# Side-chain replacements in an antibody against an HMA domain-containing protein

The target, an HMA domain-containing protein: MTSHRYEFRIAGHLAPSTREAFEGMTVRDAPPETVVRGTVVDDAHLHGVLALIQDLGLQVVAVQRVED

The starting antibody Fv: VH: QVQLVQSGAEVKKPGSSVKVSCKASGYTFTDAWINWVRQAPGQGLEWMGRIDPKYGRTDYNGKFKGRVTITADKSTSTAYMELSSLRSEDTAVYYCARQGVYDIADIYWGQGTLVTVSS VL: DIVMTQTPLSLPVTPGEPASISCRSSKSLQYFNGPSLLYWYLQKPGQSPQLLIYQASKRASGVPDRFSGSGSGTDFTLKISRVEAEDVGVYYCAQTTGGSTTFGGGTKVEIK

Folding the sequences together gives this model.
């Protein structure tokens, strides 16, 4: 798998303490959601970001591969 | 102000069950996970499980999964932990602890509930 | 299961001197994109635990800056630059992976 940009839509508004966990990615508000966006280099990276979201106790609304 | 007030101490016989309550106030009950953690006398902390009160989702420590049931009542803002088939090694202080769903640094603990299991 | 090992088990200190506590996990706590979800708690005598550090190095609100956390992956350290009498108690590291939490065995800090 080649590198692609992904957008992770997360339910709710993430406080700064939680947003800090998404190192190397951009985090923006899109009420009623928070959007995390960044480059994913392979399948292991994609699963790692999803595992992080789950381990933080957050709910994924959508995952989209996006154009540069 | 956030408060987690737990039910009072209990003395139980082996083989019975105990249900500890944790009443939350000072925040929106569905905006935080409720964790349950126990501490045997002179020992460390042991996580038992948690519940997301908004959706009723639970996660359990596999050590306890067959014996622990965690529930929540949104109408009373109260979480419950029930431990069945009690043994003497279940003697411990049982804590509830909230963790904000959207703020991983927003953590607050109840006062603890002593459960003593003796014959 | 992830095992968390703390050292030392007991740490007698003189007030005003530094203290250092080590926590090691049996598996890496680092997610691909960098964070390690490692927490430090203090349980003062007769009290419930309180959060000191989250994400290995970030101080919780109201925690004095004499407390600092460091490390990543499997090796983590909590440092107290100058121990005060109010810092006595048992310190626990903790991790959350797969929706479960594991605590270290604890380190008792006491005044000698």
């Amino acid at each position: 798998m080649t590198s692609h940009r992904y957008e992770f839509r997360i339910a709710g508004h993430l406080a700064p303490s939680t947003r800090e966990a998404f190192e190397g990615m951009t985090v923006r508000d899109a009420p009623p959601e928070t959007v995390v966006r960044g480059t994913v280099v392979d399948d292991a990276h994609l699963h790692g970001v999803l595992a992080l979201i789950q381990d933080l106790g957050l709910q994924v609304v959508a995952v989209q591969r996006v154009e540069d | 102000q956030v408060q987690l007030v737990q039910s009072g101490a209990e003395v139980k016989k082996p083989g019975s069950s105990v249900k500890v309550s944790c009443k939350a106030s000072g925040y929106t009950f569905t905006d935080a996970w409720i964790n349950w953690v126990r501490q045997a006398p002179g020992q460390g902390l042991e996580w038992m499980g948690r519940i997301d009160p908004k959706y009723g989702r639970t996660d359990y420590n596999g050590k306890f999964k067959g014996r622990v049931t965690i529930t929540a009542d949104k109408s009373t803002s109260t979480a419950y932990m029930e431990l069945s088939s009690l043994r003497s090694e279940d003697t411990a202080v049982y804590y509830c602890a909230r963790q904000g769903v959207y703020d991983i640094a927003d953590i607050y603990w109840g006062q603890g509930t002593l459960v003593t299991v003796s014959s | 299961d992830i095992v968390m090992t703390q050292t030392p088990l007991s740490l007698p200190v003189t007030p005003g001197e530094p203290a250092s506590i080590s926590c090691r996990s049996s598996k890496s706590l680092q997610y691909f994109n960098g964070p390690s979800l490692l927490y430090w708690y203090l349980q003062k005598p007769g009290q419930s635990p309180q959060l000191l550090i989250y994400q290995a190095s970030k101080r919780a609100s109201g925690v004095p800056d004499r407390f600092s956390g460091s490390g990543s992956g499997t090796d983590f350290t909590l440092k107290i630059s100058r121990v005060e009498a109010e810092d006595v108690g048992v310190y626990y590291c903790a991790q959350t992976t797969g929706g479960s939490t594991t605590f270290g065995g604890g380190t008792k800090v006491e005044i000698k």

The site lay on two target helices, around Ser17 to Ala21 and His45 to Leu56, and on the neighbouring loops. Antibody residues are always marked heavy or light and numbered sequentially along each chain; unmarked residues are the target's. Every structure and outcome here was predicted by a model, plausible but untested by experiment.

## Heavy tyrosine 102 to asparagine, light threonine 97 to serine

In CDR-H3, heavy Tyr102 packed against Gly12, His13, Leu14 and Leu58, while light Thr97, in CDR-L3, grazed Asp55. Together, these replacements made the predicted interaction neither stronger nor weaker.

Heavy Asn102 hydrogen-bonded to the backbone of Ala11 and His13, perhaps offsetting lost packing on Gly12 and between heavy Trp33 and Gly57. Light Ser97 still only grazed Asp55. The starting design stayed.

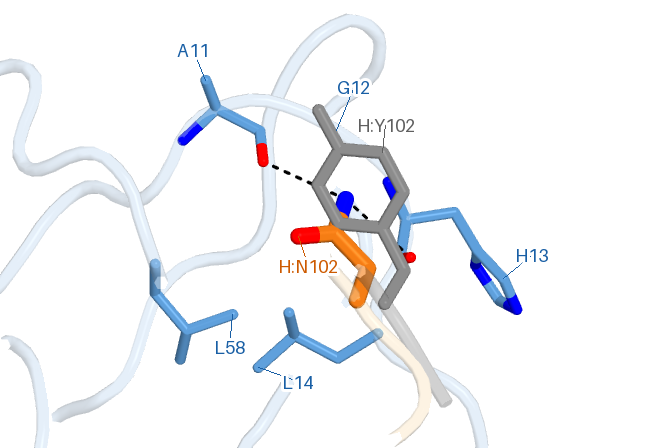
Heavy tyrosine 102 to asparagine near Ala11 to Leu14 and Leu58, with the old side chain gray, the new one orange and the target blue. The close-ups each come from a single predicted structure, whose polar contacts are dashed; the text counts only contacts that most of the models share.

## Light glycine 98 to glutamine

Light Gly98 hydrogen-bonded to Asp55 through its backbone. Relative to the starting design, predicted binding was essentially unchanged.

Light Gln98 made the same bond, which needs no particular side chain, and added nothing. It was not kept.

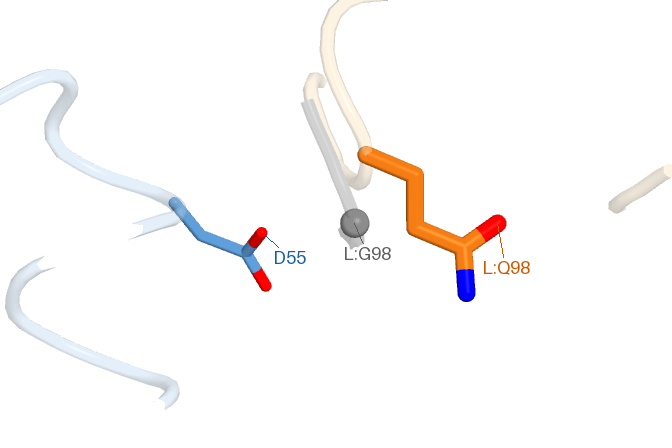
Light glycine 98 to glutamine, beside Asp55.

## Light glutamine 55 to lysine

Light Gln55, in CDR-L2, rested on Ala21 and hydrogen-bonded to Glu23. In the model, this replacement seemed to hurt binding, and it was dropped.

Light Lys55 formed salt bridges with Glu20 and Glu23, but light Tyr54 lost its bond to Glu20, and light Lys58 and heavy Ile104 lost packing. The new charge pairs may have cost more in displaced contacts than they returned.

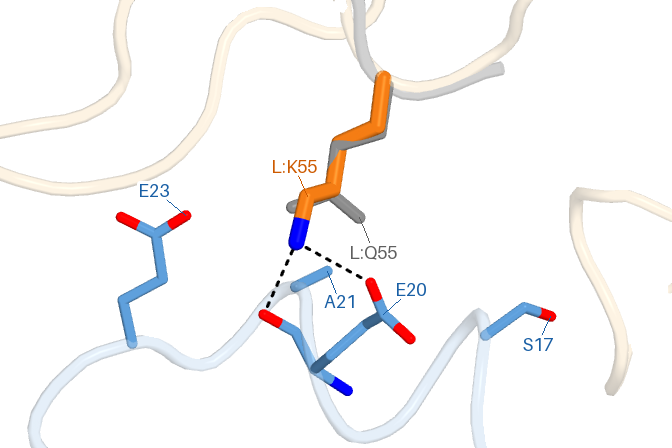
Light glutamine 55 to lysine, with Ser17, Glu20, Ala21 and Glu23.

## Light phenylalanine 32 to valine

Light Phe32, in CDR-L1, lay against Val41 and His45. The replacement made the predicted interaction stronger, giving a new best design so far.

Light Val32 packed on Ala44 and His45, and light Asn33 now reached His45, although heavy Tyr102 lost Leu14. The smaller side chain probably let the loop settle closer to the helix.

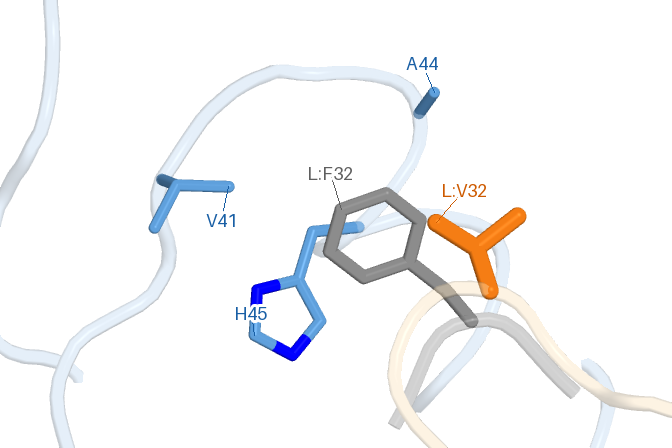
Light phenylalanine 32 to valine, with Val41, Ala44 and His45.

## Heavy tyrosine 102 to asparagine, light proline 35 to valine

Heavy Tyr102 now packed on Gly12, His13 and Leu58, and light Pro35 on Ala21 and Leu52. Predicted binding improved over the best design so far, and both replacements were carried forward.

Heavy Asn102 again bonded to the backbone of Ala11 and His13, while heavy Tyr55 lost its bond to Gln59. Light Val35 touched Glu23, light Val32 moved onto Gly48 and Val49, and light Asn33 bonded to the backbone of Ala21. Removing proline's constraint may have let CDR-L1 refit, though neither replacement was tested alone.

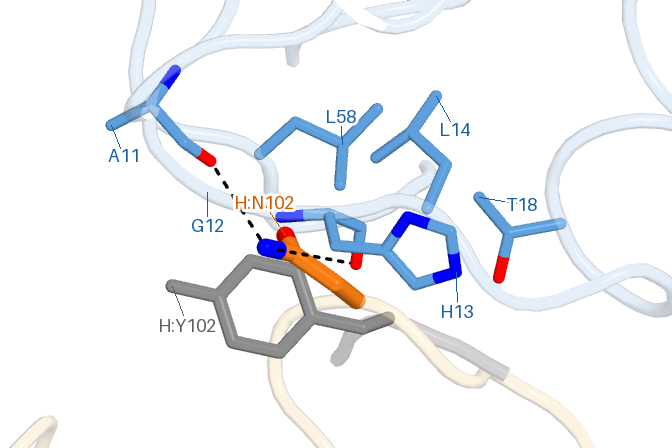
Heavy tyrosine 102 to asparagine, with Ala11 to Leu14, Thr18 and Leu58.

## Heavy tyrosine 55 to histidine, light tyrosine 31 to phenylalanine

Heavy Tyr55 only brushed Ala11 and Gln59. Light Tyr31 packed on Ala51, Leu52 and Asp55 and hydrogen-bonded to Asp55. The pair seemed to hurt modelled binding badly and was discarded.

Heavy His55 remained peripheral. Light Phe31 kept the packing but had no hydroxyl to offer Asp55. Covering a carboxylate without a bonding partner is costly, making this the likelier, though unisolated, cause.

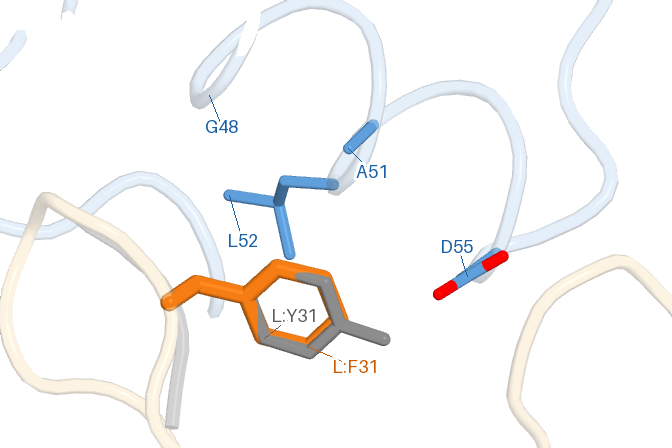
Light tyrosine 31 to phenylalanine, with Gly48, Ala51, Leu52 and Asp55.

## Light threonine 96 to isoleucine, light threonine 97 to aspartate

Light Thr96 skimmed Asp55, and light Thr97 now packed against it. These replacements made the predicted interaction weaker, and neither was kept.

Light Ile96 packed on Asp55 and light Gly99 gained a backbone bond to it, but light Asp97 put a negative charge close by. Repulsion may have outweighed the gains, or light Thr96 may itself have been needed.

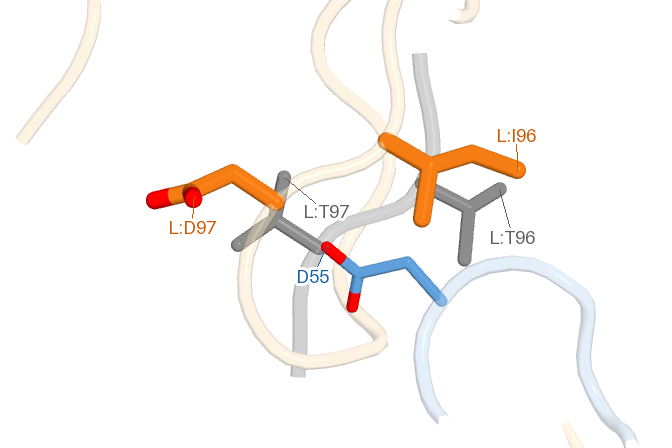
Light threonine 96 to isoleucine and threonine 97 to aspartate, beside Asp55.

## Light tyrosine 54 to arginine

Light Tyr54, a framework residue, lay on Ser17 and hydrogen-bonded to Glu20. Predicted binding deteriorated sharply, and the tyrosine stayed.

The model could not place this complex reliably, so there were no contacts to interpret. Arginine might seem suited to Glu20, but perhaps could not replace the rigid phenolic ring.

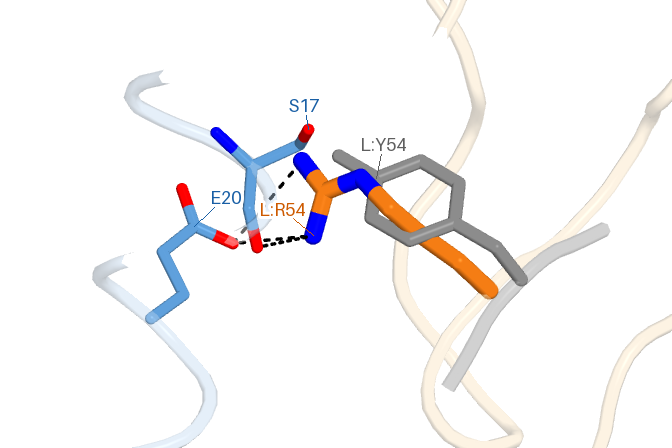
Light tyrosine 54 to arginine, with Ser17 and Glu20.

## Light leucine 37 to glycine

Light Leu37 packed against Leu52, Asp55 and Leu56. The replacement seemed to do great harm to modelled binding and was rejected.

Light Gly37 made no lasting contact, light Tyr31 lost Ala51, and heavy Ile104 lost a backbone bond to Ser17. Removing the side chain probably left a gap over the target's two leucines.

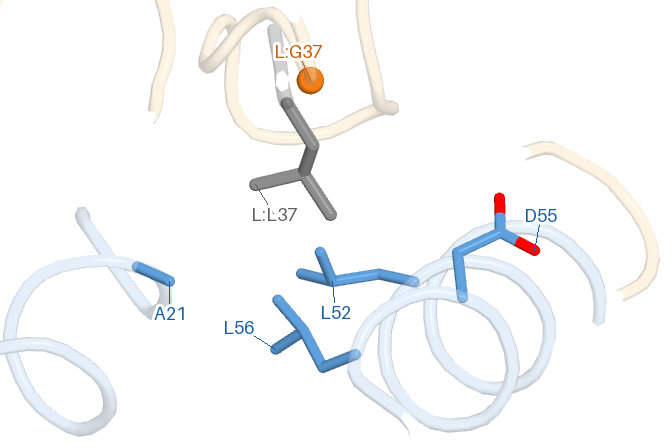
Light leucine 37 to glycine, with Ala21, Leu52, Asp55 and Leu56.

## Light threonine 96 to alanine

Light Thr96 had only marginal contact with Asp55. The replacement made the predicted interaction much weaker and was set aside.

Light Ala96 was equally marginal, so the contacts did not explain the loss. The threonine may have supported the shape of CDR-L3.

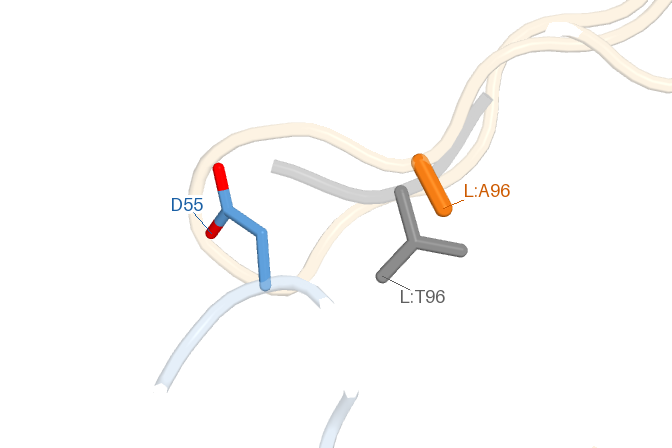
Light threonine 96 to alanine, near Asp55.

## Light asparagine 33 to leucine, light threonine 97 to valine

Light Asn33 hydrogen-bonded to the backbone of Ala21 and Glu23, and light Thr97 leaned on Asp55. Predicted binding deteriorated, leaving the best design so far unchanged.

Light Leu33 packed among Phe22, Met25, Val49 and Leu52, and light Val35 reached Leu52, while light Val97 drew back from Asp55. The added hydrophobic contact apparently did not repay the lost bonds and packing, though the blame could not be divided.

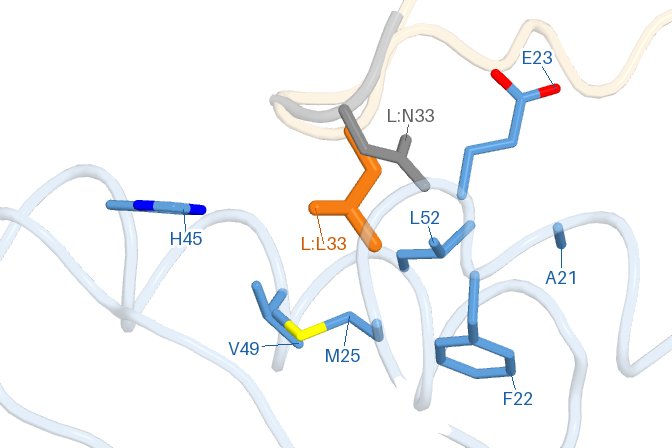
Light asparagine 33 to leucine, with Ala21 to Glu23, Met25, His45, Val49 and Leu52.

## Light glutamine 55 to tryptophan

By now, light Gln55 only grazed Ser17, Glu20, Ala21 and Glu23. The replacement seemed to hurt modelled binding severely and was not adopted.

Light Trp55 packed on Thr18, Glu20, Ala21 and Leu56, and light Lys58 gained a salt bridge to Glu20. However, heavy Asp103 lost a backbone bond to Thr18, and heavy Ile104 lost its hold on Ser17. Like lysine, tryptophan seemed to displace its neighbours.

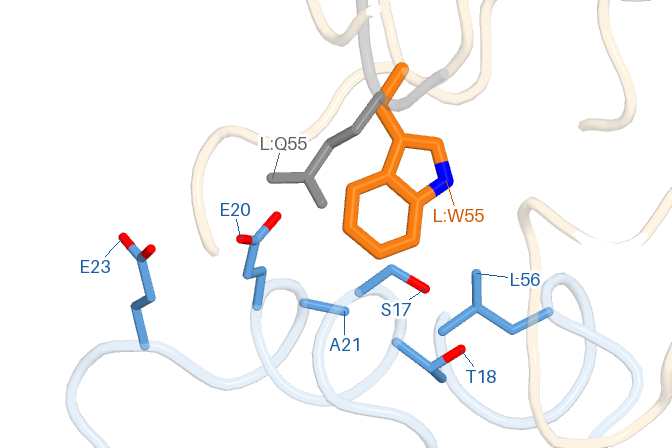
Light glutamine 55 to tryptophan, with Ser17, Thr18, Glu20, Ala21, Glu23 and Leu56.

## Heavy aspartate 103 to valine, light tyrosine 54 to histidine

Heavy Asp103 packed on Ala15 and bonded to Ser17 and, through its backbone, Thr18. Light Tyr54 contacted Ser17 and Glu20. The pair made the predicted interaction far weaker and was dropped.

The antibody shifted on the target. Heavy Val103 lost steady contact, light His54 kept Ser17 but not Glu20, and heavy Asn102 let go of Ala11 and His13. New bonds elsewhere, including to Gln54 and Gln59, apparently could not make up for the lost polar anchors.

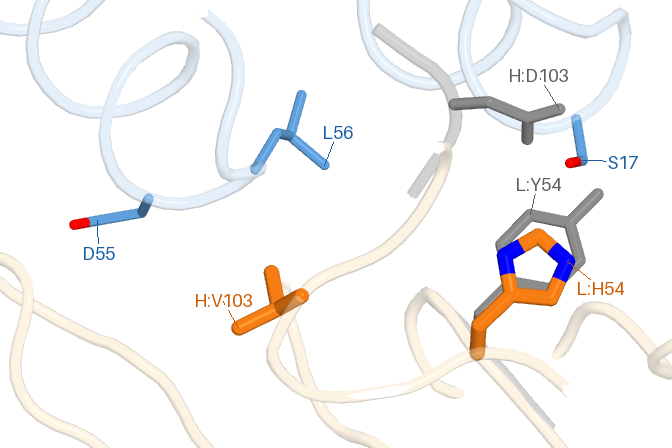
Heavy aspartate 103 to valine and light tyrosine 54 to histidine, with Ser17, Asp55 and Leu56, the old binder laid onto the new pose.

## Heavy glutamine 99 to arginine, heavy glycine 100 to aspartate

Neither of these CDR-H3 residues touched the target consistently. Predicted binding improved, and this became the best design so far.

Heavy Arg99 reached the backbone of Leu56, where a helix ends and carbonyls tend to welcome a positive donor. Heavy Asn102 gained Gly12 but lost its bond to Ala11, and heavy Asp103 and heavy Ile104 lost backbone bonds. The arginine offered the visible explanation, but heavy Asp100, still without steady contact, may have helped shape the loop.

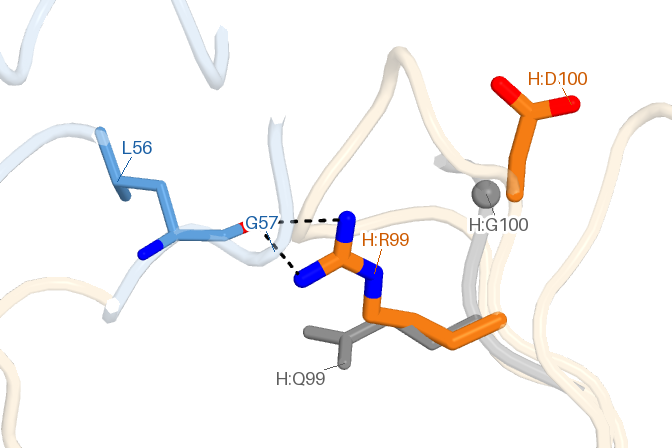
Heavy glutamine 99 to arginine and glycine 100 to aspartate, with Leu56 and Gly57.

## Heavy aspartate 103 to tyrosine

Heavy Asp103 still packed on Ala15 and hydrogen-bonded to Ser17. The replacement seemed to hurt modelled binding greatly, and the aspartate stayed.

No dependable pose emerged. Taken with the valine design, this suggested a need for a small hydrogen-bond acceptor where the target's helix begins.

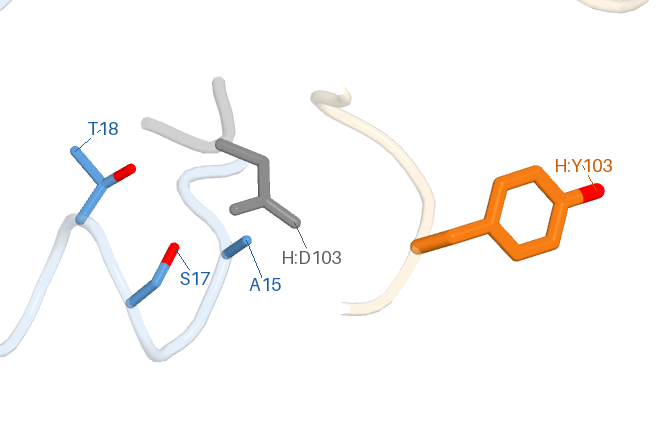
Heavy aspartate 103 to tyrosine, laid onto the earlier pose, with Ala15, Ser17 and Thr18.

## The final design

The best design overall carried heavy Arg99, Asp100 and Asn102 with light Val32 and Val35. It was predicted to bind far better than the start, with a confidently modelled interface.

Its sequence: VH: QVQLVQSGAEVKKPGSSVKVSCKASGYTFTDAWINWVRQAPGQGLEWMGRIDPKYGRTDYNGKFKGRVTITADKSTSTAYMELSSLRSEDTAVYYCARRDVNDIADIYWGQGTLVTVSS VL: DIVMTQTPLSLPVTPGEPASISCRSSKSLQYVNGVSLLYWYLQKPGQSPQLLIYQASKRASGVPDRFSGSGSGTDFTLKISRVEAEDVGVYYCAQTTGGSTTFGGGTKVEIK

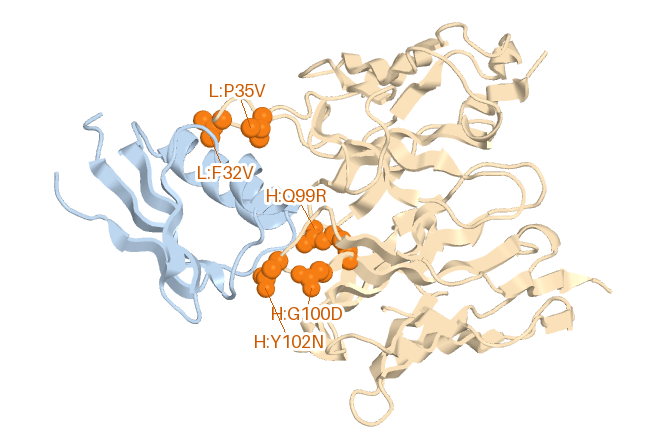
The final complex, target pale blue and binder pale orange, with side chains that differ from the start as orange spheres.

## What this target wants

The predictions favored hydrophobic cover on the helices: light Leu37 over Leu52 and Leu56, heavy Ile104 over Thr18 and Leu56, and a compact light Val32 near His45. Around these, they favored well-placed hydrogen bonds: light Tyr31 to Asp55, light Tyr54 to Glu20, and a small acceptor, heavy Asp103, to Ser17. Exposed target backbone appeared to suit donors such as light Asn33 and heavy Arg99, although both were tested only in paired replacements. Heavy 102 accepted either tyrosine or asparagine, and light 98 contributed through its backbone.

The predictions disfavored lysine or tryptophan at light 55, removing the side chain at light 37, and probably a negative charge beside Asp55. They also favored keeping light Thr96, despite its slight contact. Extra contacts tended not to pay when they cost established hydrogen bonds around Ser17 to Glu23, unless, as with heavy Arg99, a new anchor appeared elsewhere.